# Mutating a minibinder against a Ferrimonas methyltransferase domain-containing protein

Target, a methyltransferase domain-containing protein from Ferrimonas: MRQFAHRESAAVAPAISHADTWRYLKQGWRHWVPDQARTLAWGVEPELAECLAKLGYRVGYVVPHKPEDADDSIMEWHVGSLSDVPDSADVELMVVKTSECTPSRSAGLFAEAKRLLRCSGVLVQICGRSGKESAGRNIVQGFKAGWSLRARYDAGPAEGSVTLVWQKL

Starting binder: MKTDYDKAMRYIVAYSEDAAEEILKYADDKGYDTHEVILEFYEYLKKNKGDGLELLEEFIELYEN

Computed backbone of the complex, before any changes:
Amino acid sequence: MRQFAHRESAAVAPAISHADTWRYLKQGWRHWVPDQARTLAWGVEPELAECLAKLGYRVGYVVPHKPEDADDSIMEWHVGSLSDVPDSADVELMVVKTSECTPSRSAGLFAEAKRLLRCSGVLVQICGRSGKESAGRNIVQGFKAGWSLRARYDAGPAEGSVTLVWQKL
Amino acid sequence: MKTDYDKAMRYIVAYSEDAAEEILKYADDKGYDTHEVILEFYEYLKKNKGDGLELLEEFIELYEN
């Protein structure tokens, strides 16, 4: 029997479950993404990747190591990093969480996402605890890289999180 | 409206990356509507000549009234 995780403090927003947070975030961007979109998930917790699959997306979950109890009936598992995923230019949605959202690391993500996403494809960039502090720099970097910003959410799985929703033109 | 924001941001970033970062921080720090602030700064940059950071300082003074 598992215990619920406890937050030690929440200065601004109440604690929100991972699945509830994702439902909140996706509500603003679903209009740009087809139903049952071919999806890559990277850096997100398995529960979030499973949530995407339960919403009907065709999820490829990119992980450094495939766990022994991985369930192939829910999603496809890709061992490696984003750079190991072959060029296809047919991915419609990418959901990526980075532990460190610096401009230089976001530039790398924008390059990989451009390689993988089809035109009009959507990148959901989840920036962790320090996301608000670097949001402006990351936004400038995305526009420099030729992306369009469709939404910004200042709420997420942790205080200080920012989620940026980009579209490839 | 979202197309207007994209156009404004691309213009501001091309004009001055530093001014783009600072105006976004300004809107965040004040709790202003970022879309409105960006669209107004874009129009200000189109109508005025000068260094991006100097124009940003002028814009902020006018925006605060």

None of these binders was made or tested, so every structure and binding effect described here is a prediction.

## Design 1: Met9Leu

Swapping in Met9Leu gave a much weaker predicted binder. Met9, in the binder's first helix, had rested against the target's Phe143, and with leucine the complex could not be modelled reliably. Methionine's unbranched chain may fit against that ring in a way branched leucine cannot.

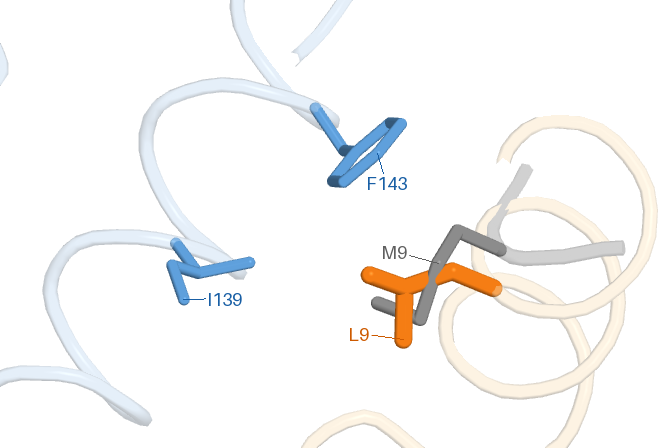
Met9Leu near target Ile139 and Phe143, with the old side chain gray, the new one orange and target residues blue. In every panel, a dashed line is a polar contact in that particular model; the discussion ignores those that don't recur across predictions.

## Design 2: Asp6Tyr

With Asp6Tyr, the binder's predicted hold on the target loosened. Tyrosine still touched the target's Phe143 and Ser148, but gave up aspartate's hydrogen bond to Ser148 and salt bridge with Arg150. The binder also shifted, and its Arg10 lost contact with target Phe143, Trp147 and Ser148. The small acid seemed to anchor the first helix against the target's strand.

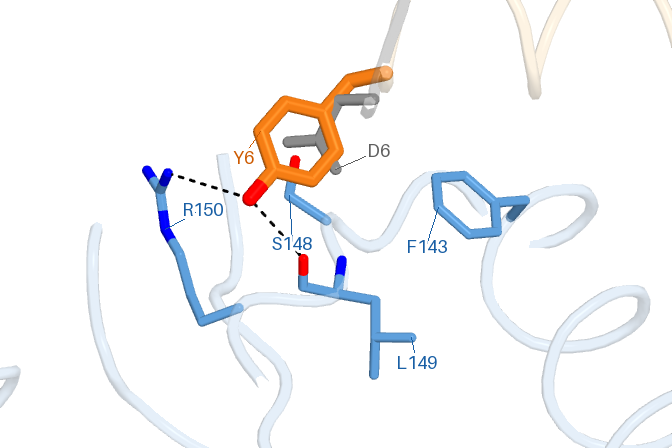
Asp6Tyr with target Phe143, Ser148, Leu149 and Arg150.

## Design 3: Val13Ala

Val13Ala against the running best, still the starting binder, left the running best far ahead in predicted binding. Valine, in the first helix, had nestled against Val140 and Lys144 on the target's helix. Alanine only grazed them and the binder moved, suggesting that a methyl group left this spot underfilled.

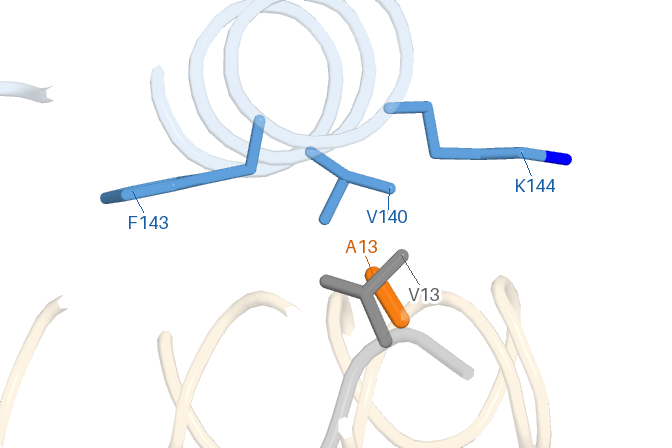
Val13Ala with target Val140, Phe143 and Lys144.

## Design 4: Asp6Glu/Glu21Leu

The Asp6Glu/Glu21Leu variant was roughly neutral for predicted affinity and was not kept. Glu6 preserved aspartate's contacts and added a hydrogen bond to the backbone of target Leu149. Leu21, in the second helix, stayed against target Arg137 but traded Val140 for Gly136. Meanwhile, binder Tyr5 came off target Phe143, and binder Arg10 lost its bond to Ser148. Gains and losses may have cancelled.

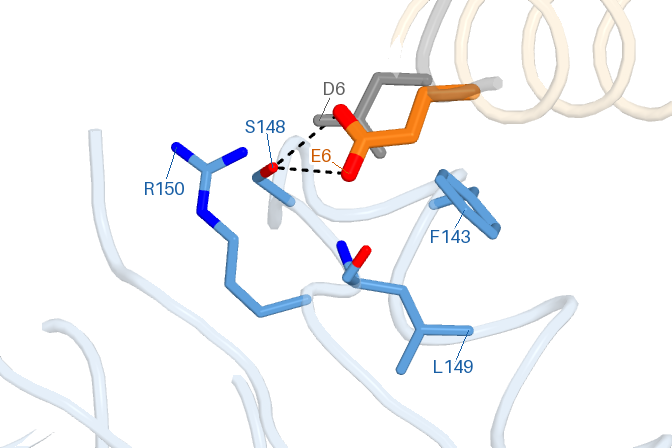
Asp6Glu with target Phe143, Ser148, Leu149 and Arg150.

## Design 5: Tyr5Phe

For Tyr5Phe, predicted binding improved, making this the running best. Either ring lay against the target's Phe143, and the new contact was elsewhere, a hydrogen bond from the backbone of binder Met1 to target Arg150. Removing the hydroxyl may have suited the nonpolar surroundings, though the contacts did not settle the cause.

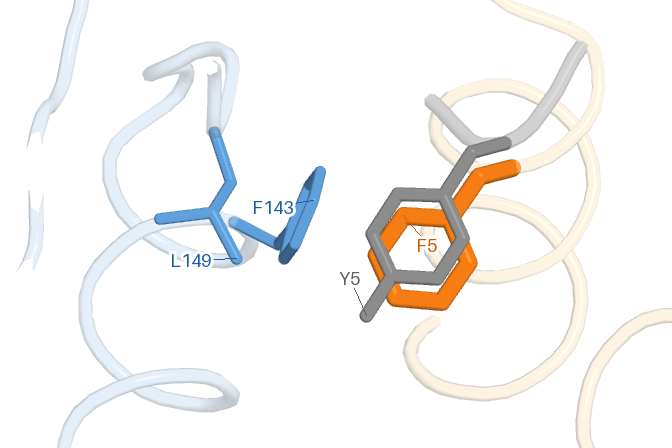
Tyr5Phe with target Phe143 and Leu149.

## Design 6: Val13Pro/Glu21Lys

Introducing Val13Pro/Glu21Lys produced a far weaker predicted binder. It docked differently: Pro13 and Lys21 both met target Phe143, and Lys21 hydrogen-bonded to Ser148, abandoning the earlier contacts around Val140. Proline disrupts helices, and lysine would have brought a positive charge beside target Arg137, so either could have been responsible.

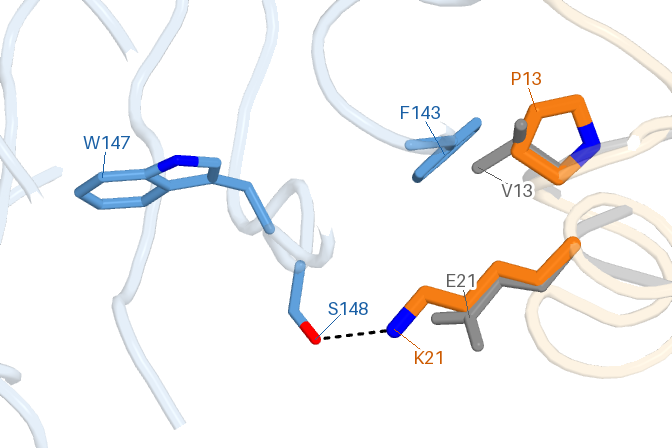
Val13Pro/Glu21Lys with target Phe143, Trp147 and Ser148, the old binder laid onto the new pose.

## Design 7: Met1Leu/Val13Phe

With Met1Leu/Val13Phe, the predicted grip loosened sharply. No dependable binding arrangement emerged. Binder Met1 had reached target Arg150 through its backbone, which leucine shares, whereas Val13 had fitted its side chain against target Val140 and Lys144. Crowding by the phenyl ring was the likelier problem, although this pair could not establish that.

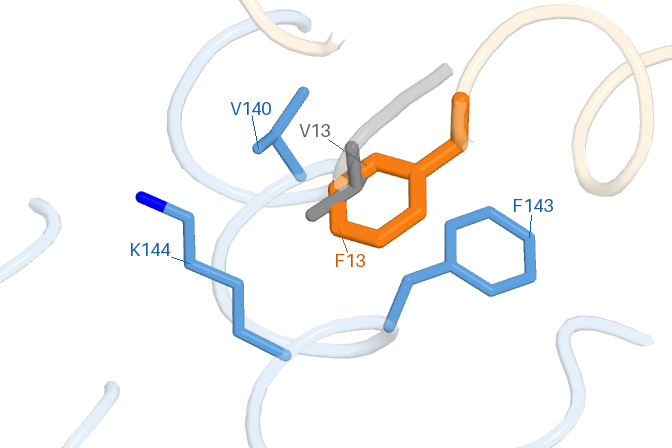
Val13Phe with target Val140, Phe143 and Lys144.

## Design 8: Met9Ile/Leu24His

Between Met9Ile/Leu24His and the running best, predicted binding strongly favored the running best. The variant could not be placed on the target with any certainty. Isoleucine put another branched chain where methionine had met target Phe143, while histidine put a polar ring where Leu24, in the second helix, had covered target Gly136 and Ile139. Both could have disturbed nonpolar packing.

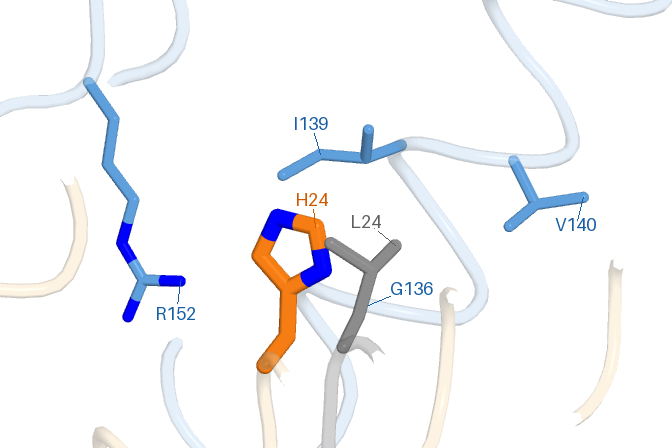
Leu24His with target Gly136, Ile139, Val140 and Arg152.

## Design 9: Ala20Gln

The Ala20Gln mutation greatly reduced predicted affinity. Alanine, in the second helix, had only brushed the target's Val140, yet glutamine left no credible docked model. A residue with so little contact can still matter by being small, and this one probably let the helices of binder and target approach closely.

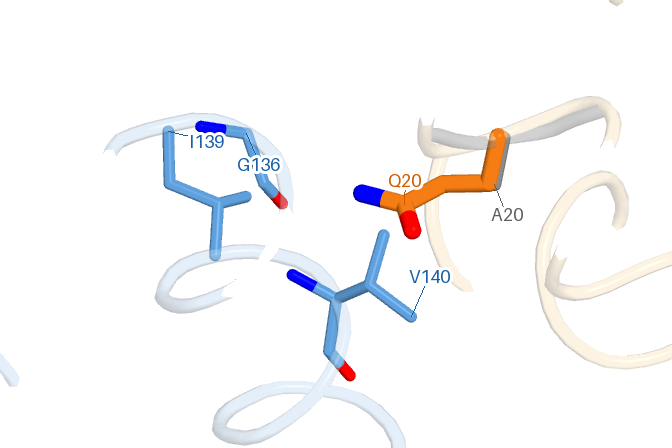
Ala20Gln with target Gly136, Ile139 and Val140, the variant laid onto the earlier design's pose.

## Design 10: Leu24Tyr

For Leu24Tyr, predicted binding held about level, and leucine was retained. Tyrosine kept the contacts with target Gly136 and Ile139, extended to Ala135 and hydrogen-bonded to Arg152, while binder Glu17 slipped off target Val140. There was apparently room for a ring here, but the added contacts brought no net benefit.

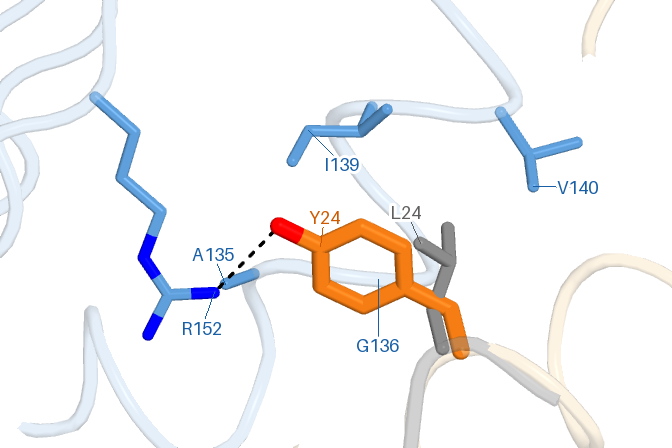
Leu24Tyr with target Ala135, Gly136, Ile139, Val140 and Arg152.

## Design 11: Thr3Asp/Thr34Gln

Swapping in Thr3Asp/Thr34Gln gave a stronger predicted binder, which became the running best. Neither threonine had engaged the target consistently. Gln34, in the third helix, now hydrogen-bonded to target Arg152, and Asp3, in the N-terminal loop, just reached Arg150. Binder Asp6 also gained a bond to the backbone of target Leu149, while the binder's Met1, Val13 and Glu17 lost contacts with Arg150, Lys144 and Val140, respectively. Both new side chains plausibly suited the arginine-bearing strand, but their contributions could not be separated.

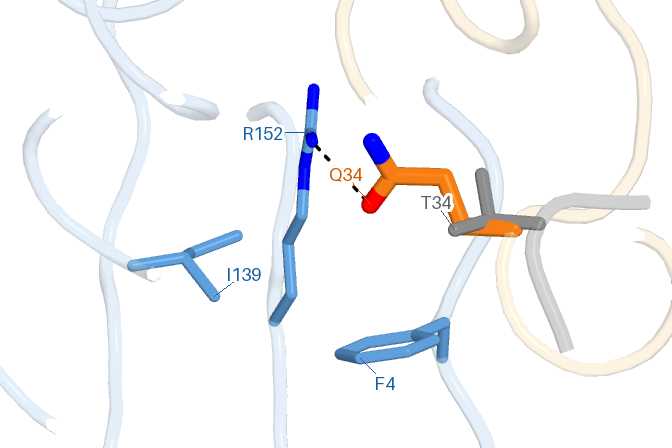
Thr34Gln with target Phe4, Ile139 and Arg152.

## Design 12: Glu21Trp

With Glu21Trp, the predicted hold became much looser. Glutamate had lain across the target's Arg137 and Val140, whereas tryptophan touched only Arg137. The rigid indole may have been too bulky to settle here. Lost charge alone seemed an insufficient explanation, since leucine had been tolerated alongside Asp6Glu.

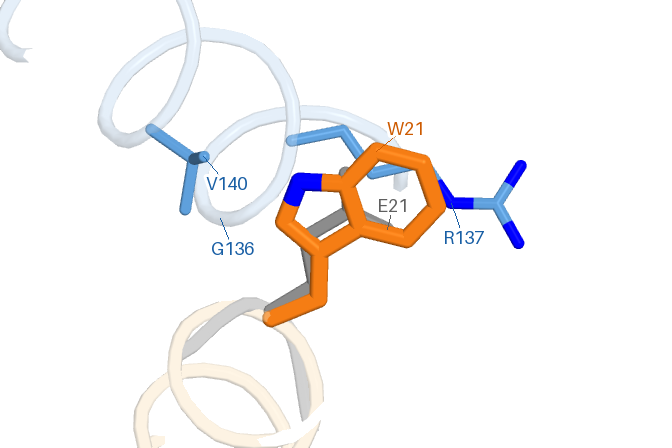
Glu21Trp with target Gly136, Arg137 and Val140.

## Design 13: Met1Leu

Met1Leu and the running best were essentially tied in predicted binding, so methionine stayed. Neither residue made a lasting contact with the target from the binder's N-terminus. This pointed further toward Val13Phe as the trouble in design 7, although the background had since changed.

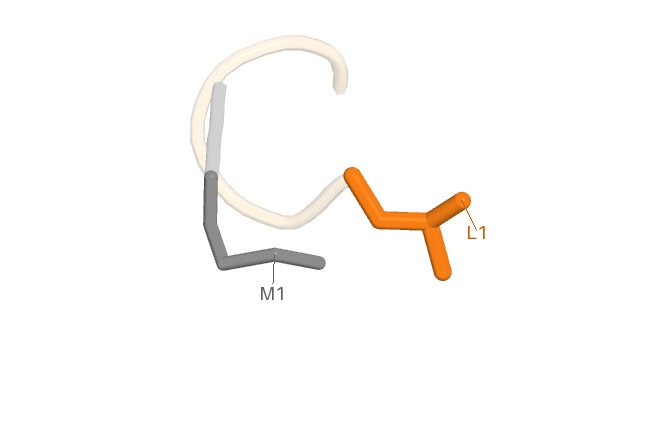
Met1Leu, with the old binder laid onto the new pose and no target residue near enough to draw.

## Design 14: Val13Ile/Asp28Gln

The Val13Ile/Asp28Gln variant enhanced predicted affinity and became the running best. Where valine had been touching only target Val140, isoleucine also reached Phe143 and Lys144. In the second helix, Gln28 replaced aspartate's salt bridge to target Arg152 with a hydrogen bond, and also leaned on Lys132 and bonded to its backbone. Binder Phe5 picked up target Leu149, as Asp6 lost its bond to that residue's backbone. Fuller nonpolar packing and the amide's longer reach may both have helped, but neither was tried alone.

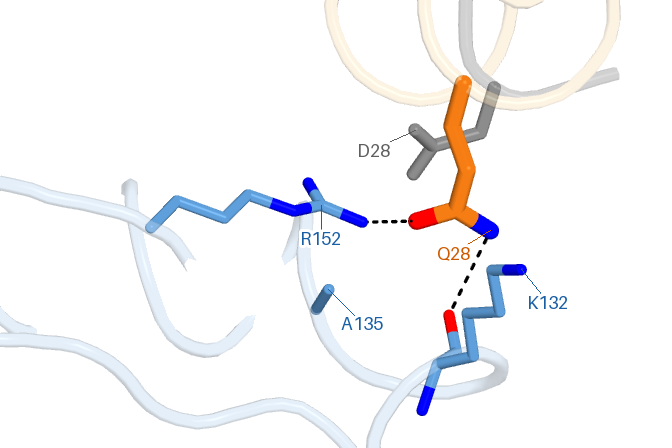
Asp28Gln with target Lys132, Ala135 and Arg152.

## Design 15: Asp6Asn/Met9Tyr

For Asp6Asn/Met9Tyr, predicted binding worsened markedly. Asn6 bonded to the backbone of target Leu149 but lost the Arg150 salt bridge and the Ser148 hydrogen bond. Tyr9 spread beyond target Phe143 to Ile139 and Val140. Binder Met1 gained contacts with Leu149 and Arg150, while binder Phe5 left Leu149 and Leu24 left Gly136. The missing charge, or a large ring wedged into the interface, may have outweighed the new contacts.

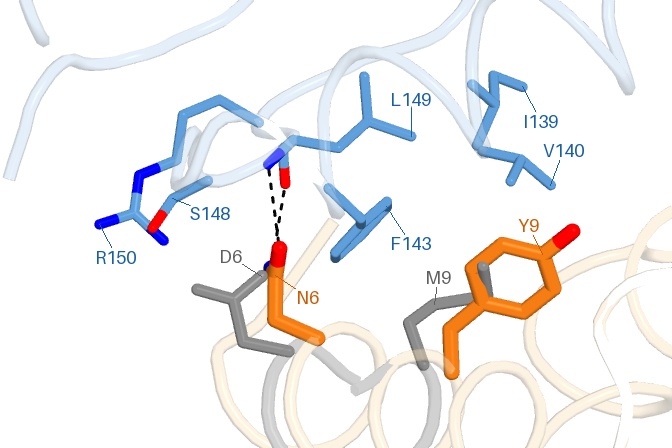
Asp6Asn/Met9Tyr with target Ile139, Val140, Phe143, Ser148, Leu149 and Arg150.

## Design 16: Glu21Gln/Gln34Ser

Introducing Glu21Gln/Gln34Ser left a weaker predicted binder. Gln21 kept glutamate's contacts with target Arg137 and Val140, while serine was apparently too short to maintain Gln34's hydrogen bond to target Arg152. That was the visible loss, though removing a negative charge near Arg137 could also have contributed.

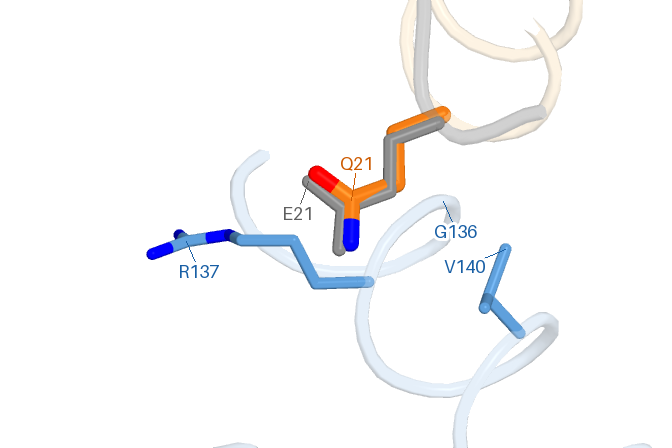
Glu21Gln with target Gly136, Arg137 and Val140.

## Design 17: Phe5Leu

With Phe5Leu, the predicted hold on the target slackened. Phenylalanine had spanned the target's Phe143 and Leu149, but leucine lost the former and only skimmed the latter. A new contact between binder Gln28 and target Arg152 did not compensate. The position appeared to need an aromatic ring's reach and flat face.

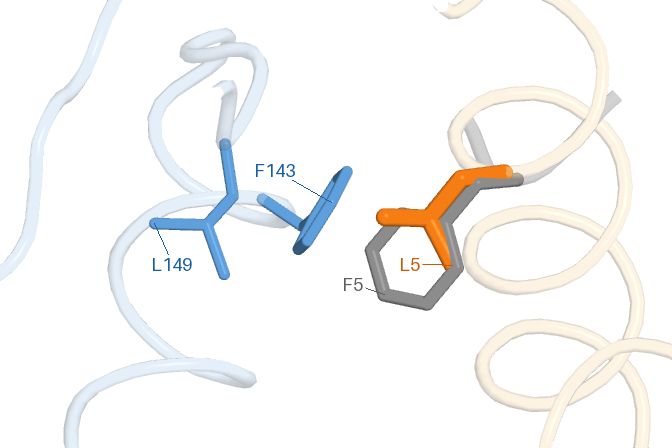
Phe5Leu with target Phe143 and Leu149.

## The best design and what this target wants

The best overall was design 14, carrying Thr3Asp/Tyr5Phe/Val13Ile/Asp28Gln/Thr34Gln. It was predicted to bind far better than the starting binder, with a confidently modelled interface.

Final binder: MKDDFDKAMRYIIAYSEDAAEEILKYAQDKGYDQHEVILEFYEYLKKNKGDGLELLEEFIELYEN

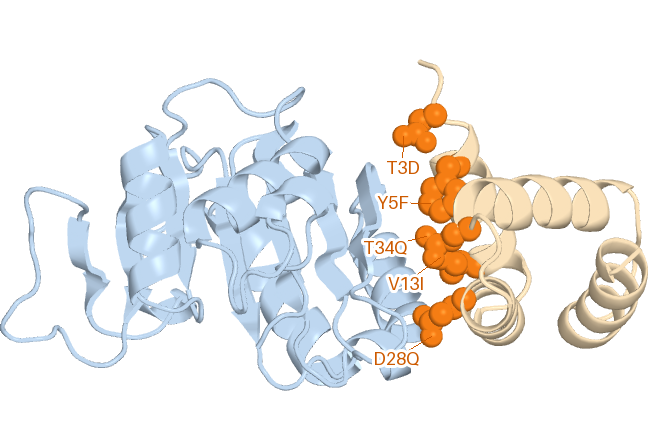
The final complex, with the target pale blue, the binder pale orange and side chains that differ from the start as orange spheres.

The predictions favored a closely fitted nonpolar core around the target's Phe143, built from binder Phe5, Met9 and Ile13. Phenylalanine did better at position 5 than tyrosine or leucine, and every design replacing Met9 fared much worse. Position 13 suited a medium, branched side chain, valine or isoleucine. Along the target's helix, binder position 20 favored small alanine over glutamine, while position 24 accepted leucine or tyrosine over Gly136 and Ile139.

Around that core, the models favored acids and amides facing the target's basic residues. Binder position 6 did best with a carboxylate for target Ser148 and Arg150. Binder Glu17 paired with target Lys144, Glu21 lay against Arg137 and Val140, and Arg10 touched Phe143 and bonded to the Trp147 backbone. Glutamines at binder positions 28 and 34 both reached target Arg152, though each arrived with a second mutation.

The predictions argued against shrinking positions 5 or 13, enlarging position 20, or putting a large ring at positions 6 or 21. Less certainly, because the evidence came from paired mutations, they also disfavored proline or phenylalanine at 13, lysine at 21, histidine at 24 and serine at 34.